Q: The target is Mediator of RNA polymerase II transcription subunit 21, from an unclassified Variovorax.

Target sequence: MTASKSTPTTTPPPLEQALTQTQDVQQRLNSGAQELFVVSEVLKQEIPPEARTSDVAQALEKHEALEEKVQECADDLEDVTRALAQEVSKRRKLEKRLDEVELARPESESMND

Starting binder: MLRRLLSGRSSGERRKAAALIFLRAQRGISRAEDDEEEVERYIREAERELEETGVPPKLRKALIVSLKFYARFA

This is the structural model for those sequences.
């Protein structure tokens, strides 16, 4: 890459950047959900129901609610990631067409068929 | 102090102490919700207290990760 390509936006491919960031967040949420699940199992194992004061029971409920919330966010993000990957694919096709207009005066029809 | 670690607490007693440390930290973070410095202080203090319990490092890390998630999502 010897020179920057001037365009009105002058930014890197924003959809691909967003896809990469989204995949990273999804991986961190999945890992965190696993850690929350481990903690929930340990808390329930080490504090049996008969030893749970009101404060302990409330905290366990809060932890379980957090676990469910994080899992739901991870599931929703998976759907967003899929949709974003589809848009990246569409964007790449459009960029390829724009490059064809810039490089070759013959239309893509004369080249592709 | 190290003497509590040397007192011969059972694995169950150490894990129960860790659970109670975690729950206290969670409560402190909830009360400090908009004070990021105080939230950070509770997490760091919980890390030190959890090390003193002598629980396995895997459990200690899971508890701290859970507190960090709680601070961000709750």
């Amino acid at each position: 890459m010897t020179a920057s390509k001037s365009t009105p936006t002058t930014t890197p491919p924003p959809l691909e950047q967003a896809l990469t960031q989204t995949q990273d967040v999804q991986q961190r949420l999945n890992s965190g959900a696993q850690e929350l699940f481990v903690v929930s199992e340990v808390l329930k194992q080490e504090i049996p129901p008969e030893a749970r004061t009101s404060d302990v029971a409330q905290a366990l409920e809060k932890h379980e609610a957090l676990e469910e919330k994080v899992q739901e966010c991870a599931d929703d993000l998976e759907d967003v990631t899929r949709a974003l990957a589809q848009e990246v694919s569409k964007r790449r096709k459009l960029e390829k067409r724009l490059d064809e207009v810039e490089l070759a005066r013959p239309e893509s029809e004369s080249m592709n068929d | 102090m190290l003497r509590r670690l040397l007192s011969g607490r059972s694995s169950g007693e150490r894990r129960k102490a860790a659970a109670l440390i975690f729950l206290r930290a969670q409560r402190g973070i909830s009360r400090a919700e908009d004070d990021e410095e105080e939230v950070e202080r509770y997490i760091r203090e919980a890390e030190r207290e959890l090390e003193e319990t002598g629980v396995p490092p895997k459990l200690r890390k899971a508890l701290i990760v859970s507190l960090k998630f709680y601070a961000r999502f709750a």

A: All structures and outcomes here are computed predictions, with no experiment to confirm them.

Q: What does p.Arg15Asn + p.Phe22Asp do to the binder?

A: The pair is predicted to diminish binding, so the start remains the baseline. Both positions lie in the binder's second helix, which gives up a positive charge and an aromatic ring. Neither design settles into a reliable position on the target, so contacts cannot explain the difference.

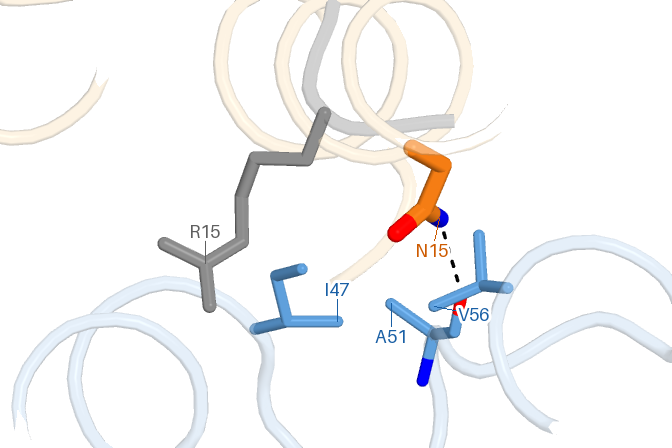
The p.Arg15Asn site near target Ile47, Ala51 and Val56, with the old binder overlaid on the new pose: old side chain gray, new one orange, target residues blue. The close-ups each come from a single predicted structure, whose polar contacts are dashed; a bond that most other predictions lack is treated as absent in the text.

Q: What about p.Phe22Trp?

A: This change is predicted to boost binding and becomes the baseline. The binder now has a well-defined placement, with Trp22 against target Leu43, Ile47, Ala59 and Leu60. The larger ring system probably covers this hydrophobic patch more fully than phenylalanine can.

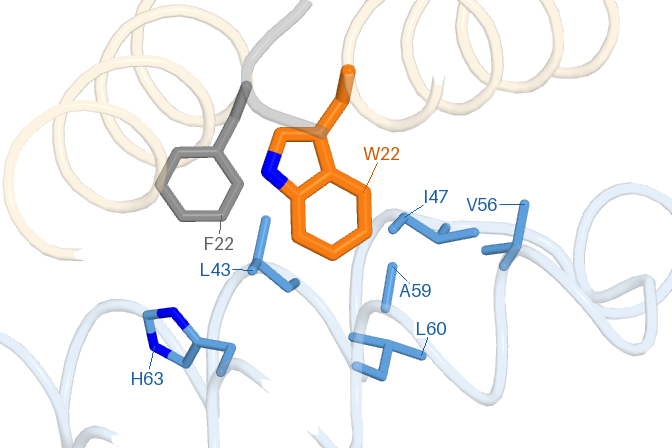
The p.Phe22Trp change with target Leu43, Ile47, Val56, Ala59, Leu60 and His63.

Q: How does p.Trp22Met + p.Phe69Tyr fare?

A: Predicted binding diminishes, and the baseline stands. Before, Trp22 fills its patch while Phe69, in the binder's fourth helix, rests on target Gly32, Glu35 and Leu36. Afterward, the binder's placement is uncertain. This candidate alone cannot show which change is responsible.

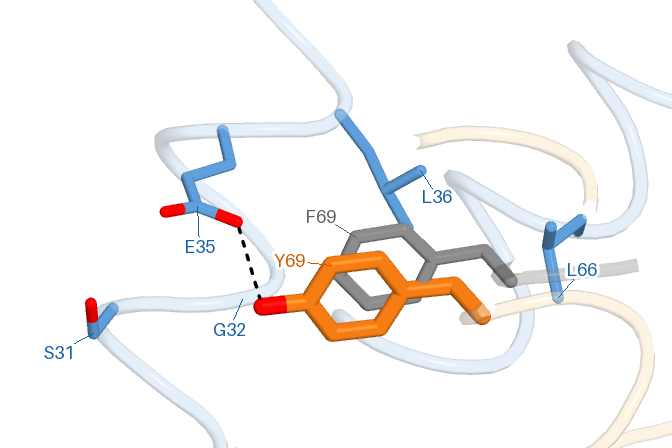
The p.Phe69Tyr site with target Ser31, Gly32, Glu35, Leu36 and Leu66.

Q: And p.Phe69Tyr by itself?

A: It is predicted to leave binding about the same and is not kept. Tyrosine preserves the ring's contacts and adds a hydrogen bond to target Glu35, without evident benefit. That points to methionine replacing Trp22 as the likely problem in the previous candidate.

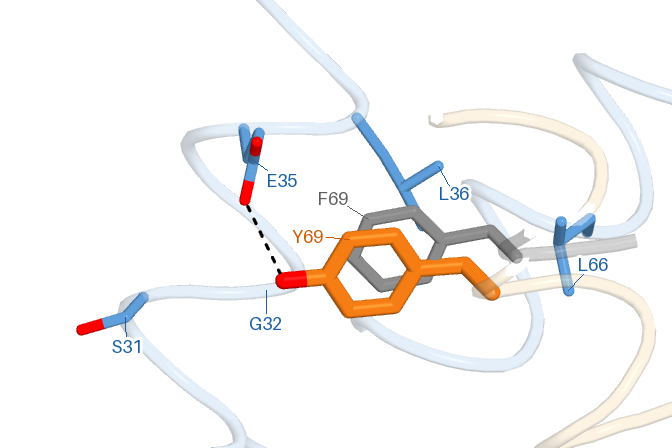
The single p.Phe69Tyr change with target Ser31, Gly32, Glu35, Leu36 and Leu66.

Q: What follows from p.Leu20Glu?

A: It is predicted to diminish binding and is dropped. Neither side chain at this second-helix position touches the target consistently. A distant hydrogen bond, from the binder's Phe73 backbone to target Lys69, disappears, but local contacts offer no explanation.

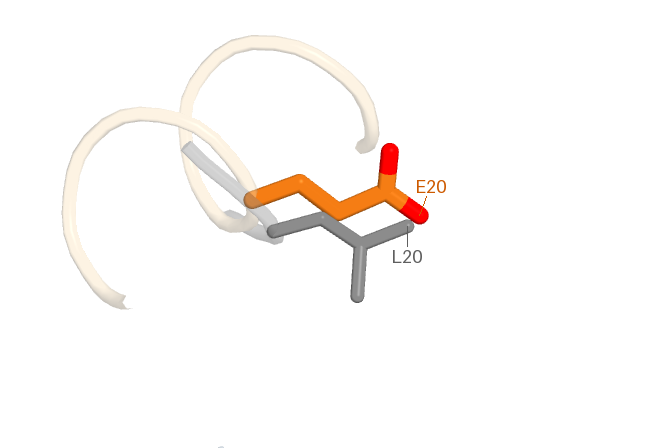
The p.Leu20Glu change, with no target residue near enough to draw.

Q: How about p.Trp22Leu?

A: Predicted binding diminishes sharply, so Trp22 stays. With leucine, the model no longer places the binder reliably. Being hydrophobic seems insufficient here: like methionine and phenylalanine, leucine probably lacks the breadth to span the target patch.

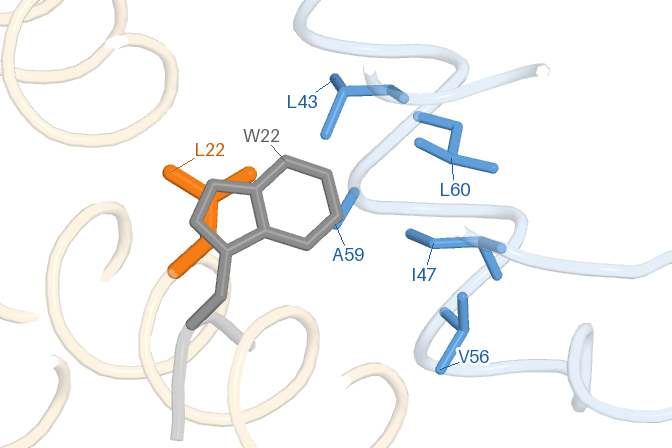
The p.Trp22Leu change with target Leu43, Ile47, Val56, Ala59 and Leu60.

Q: What happens with p.Arg27Gln?

A: The change is predicted to diminish binding, and the baseline holds. From the second helix, Arg27 lies against target Asp55 and forms a salt bridge with it. Shorter, neutral glutamine makes no lasting contact, suggesting that charge and reach matter here.

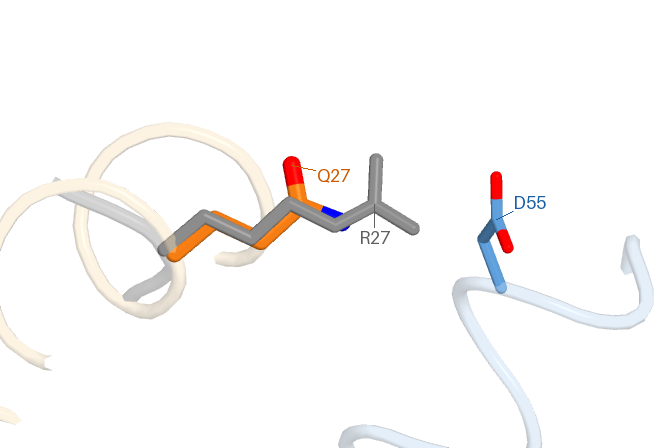
The p.Arg27Gln change beside target Asp55.

Q: And p.Lys16Leu + p.Ala62Leu?

A: Together they are predicted to diminish binding greatly, and neither is kept. In the baseline, the second helix's Lys16 touches target Ala51, and the fourth helix's Ala62 nestles against target Val39 and Val42. The candidate has no dependable placement. Leucine may crowd those valines, though losing the lysine could also contribute.

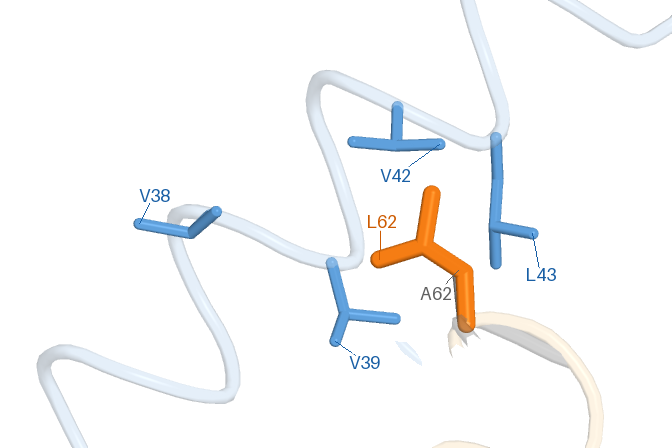
The p.Ala62Leu site near target Val38, Val39, Val42 and Leu43, with the candidate overlaid on the earlier design's pose.

Q: What does p.Val65Ile do?

A: Predicted binding is essentially unchanged, so valine stays. Both branched side chains meet target Glu35 and Val39 from the fourth helix, and the extra carbon appears merely tolerated. Binder Trp22 also picks up a contact with target His63.

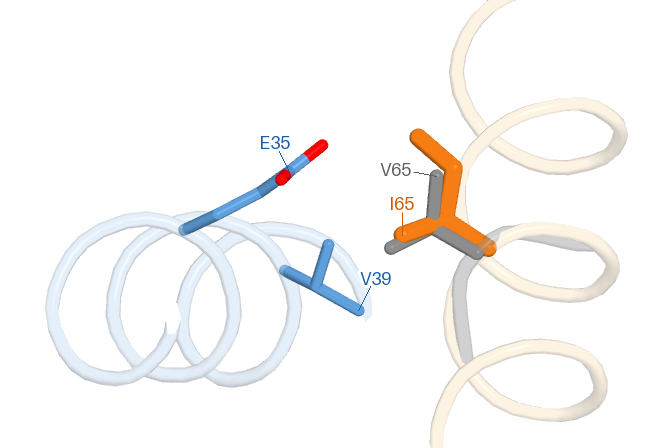
The p.Val65Ile change with target Glu35 and Val39.

Q: What comes of p.Leu23Ala + p.Lys58Arg?

A: This pair is predicted to boost binding greatly and becomes the baseline. In the fourth helix, Arg58 keeps the lysine's contact with target Val42 and adds a hydrogen bond to Gln45 and a salt bridge with Glu46, partners that suit its broad charged tip. In the second helix, Ala23 still touches target Asp55, and its smaller size may let the helix settle differently.

Binder Leu20, Trp22 and Tyr70 gain contacts with target Val56, His63 and Leu66, respectively. Trp22 leaves target Ile47, and Arg27 stops packing against target Asp55 while keeping the salt bridge. The credit cannot be divided between the two changes.

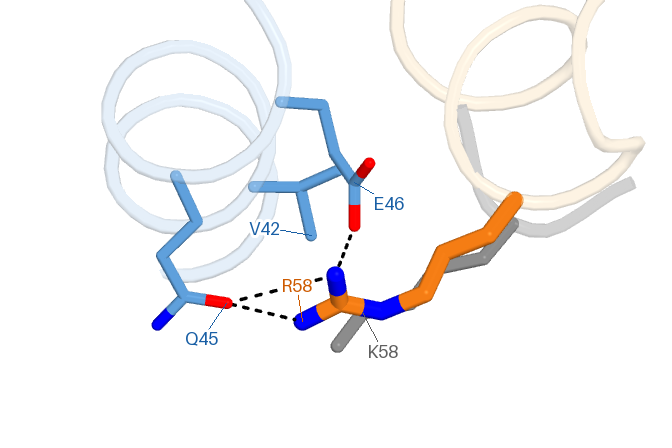
The p.Lys58Arg site with target Val42, Gln45 and Glu46.

Q: How does p.Arg58Leu + p.Leu59Ile compare?

A: It is predicted to diminish binding substantially and is set aside. Leu58 loses all of arginine's contacts, while neighboring Ile59 still touches target Glu46, as leucine does. Binder Arg15 and Leu20 also part from target Pro48 and Val56, though Ala23 reaches that valine. The missing polar bonds are a plausible cause, but neither change is isolated.

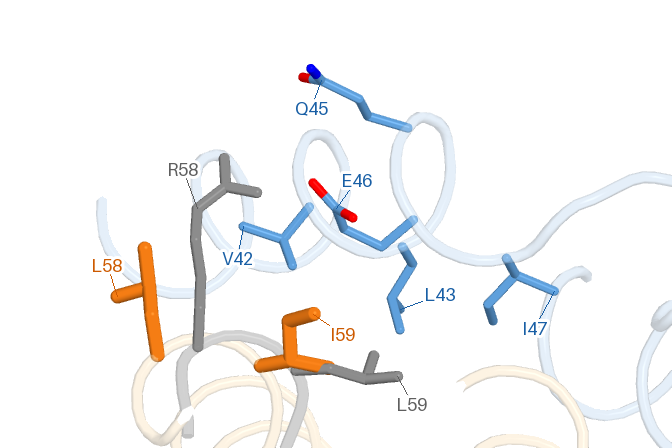
The p.Arg58Leu + p.Leu59Ile changes with target Val42, Leu43, Gln45, Glu46 and Ile47.

Q: What about p.Gln26Ala + p.Phe73Ile?

A: Predicted binding diminishes steeply, and the baseline stands. In the second helix, Gln26 lies against target Ala59 and Lys62 and hydrogen-bonds to that alanine's backbone; Ala26 keeps none of this. Near the binder's end, Phe73 reaches target Leu29 and Val70, whereas Ile73 touches Leu66, which binder Tyr70 loses. Either shortened side chain could account for the drop.

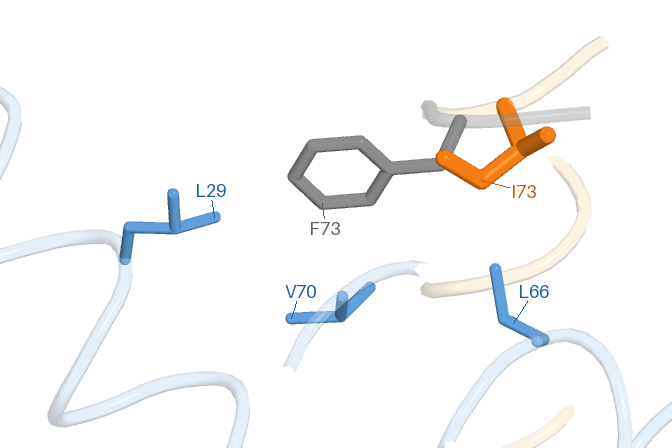
The p.Phe73Ile site with target Leu29, Leu66 and Val70.

Q: And p.Arg58Ala + p.Leu59Val?

A: The pair is predicted to diminish binding greatly and is discarded. Val59 retains the contact with target Glu46, but Ala58 makes no persistent contact. Binder Arg15 and Leu20 again lose their partners, and Phe73 leaves target Leu29. Both candidates that remove Arg58 suggest it is an anchor, although both also alter Leu59.

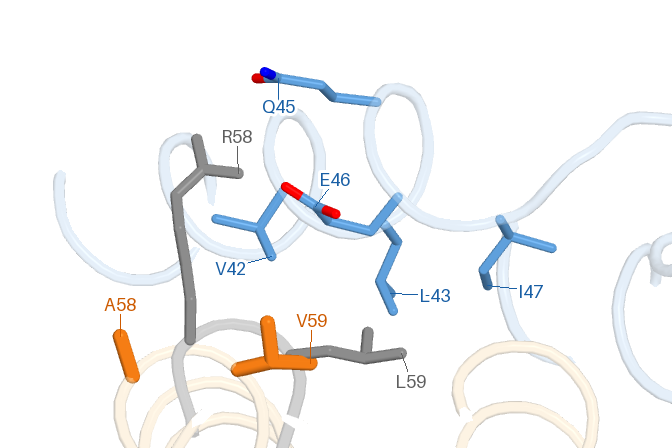
The p.Arg58Ala + p.Leu59Val changes with target Val42, Leu43, Gln45, Glu46 and Ile47.

Q: What is the effect of p.Val65Lys + p.Ser66Phe?

A: Predicted binding diminishes severely, so both are dropped. In the baseline, Val65 meets target Glu35 and Val39, and adjacent Ser66 hydrogen-bonds to target His63. The candidate's placement is unresolved. A charge beside that valine, or a bulky ring replacing the small hydroxyl, could each disrupt the fit.

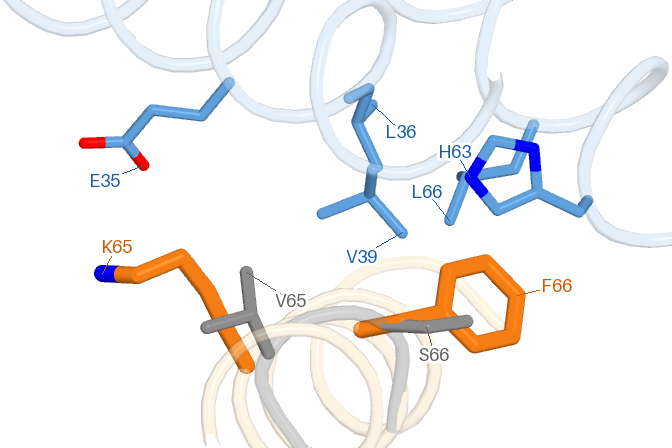
The p.Val65Lys + p.Ser66Phe changes with target Glu35, Leu36, Val39, His63 and Leu66.

Q: How does p.Trp22Phe + p.Ala23Leu turn out?

A: These reversions are predicted to diminish binding greatly and are not kept. Of tryptophan's target partners, Leu43, Ala59, Leu60 and His63, Phe22 retains only His63. Leu23 trades target Asp55 for glancing contact with Val56 and Ala59, and binder Phe69 loses target Glu35. Arg58 evidently cannot compensate for both reversions.

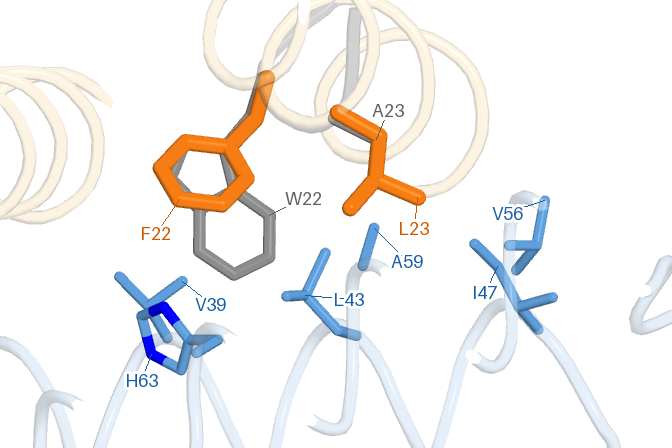
The p.Trp22Phe + p.Ala23Leu changes near target Val39, Leu43, Ile47, Val56, Ala59 and His63, with the old binder overlaid on the new pose.

Q: And p.Ile64Val?

A: It makes little difference to predicted binding, so the baseline remains. Neither residue at this fourth-helix position has a stable target contact, which probably explains the tolerance. Elsewhere, binder Ala23 gains target Val56 and Phe73 loses target Leu29.

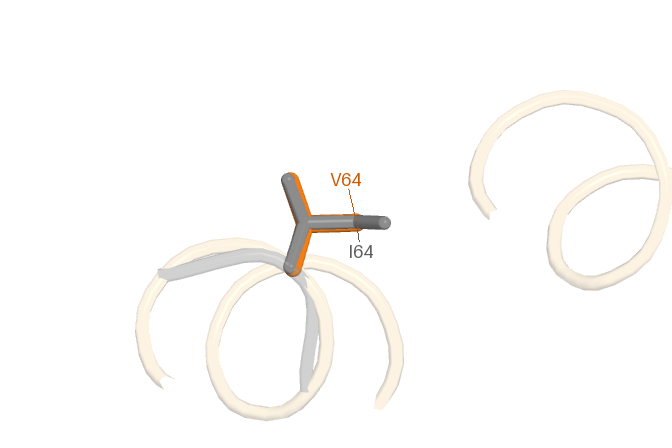
The p.Ile64Val change, with no target residue near enough to draw.

Q: Which design is best overall?

A: The one carrying p.Phe22Trp + p.Leu23Ala + p.Lys58Arg, which has a confidently modeled interface and is predicted to bind far better than the start.

Final binder: MLRRLLSGRSSGERRKAAALIWARAQRGISRAEDDEEEVERYIREAERELEETGVPPRLRKALIVSLKFYARFA

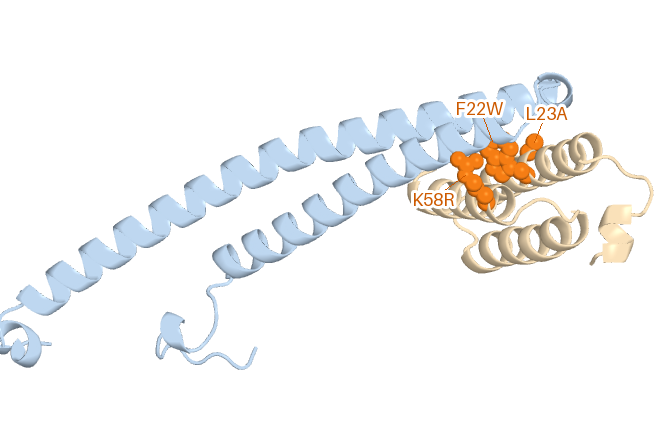
The final complex, with the target pale blue, the binder pale orange and side chains that differ from the start as orange spheres.

Q: What does this target want from a binder?

A: The predictions favor a broad aromatic at binder position 22, with tryptophan covering target Leu43, Ala59, Leu60 and His63. They also favor positive charges facing the target's acids: Arg27 at Asp55 and Arg58 at Glu46, where Arg15 also bonds. Arg58 is favored together with a small Ala23.

Aromatic Phe69, Tyr70 and Phe73 extend the modeled interface, and positions 65 and 69 tolerate isoleucine and tyrosine, respectively. Paired changes suggest, less firmly, keeping the binder's Ala62 small, Val65 hydrophobic, Ser66 and Gln26 able to hydrogen-bond, and Phe73 aromatic. The predictions disfavor shrinking Trp22, neutralizing Arg27 or Arg58, and placing glutamate at position 20.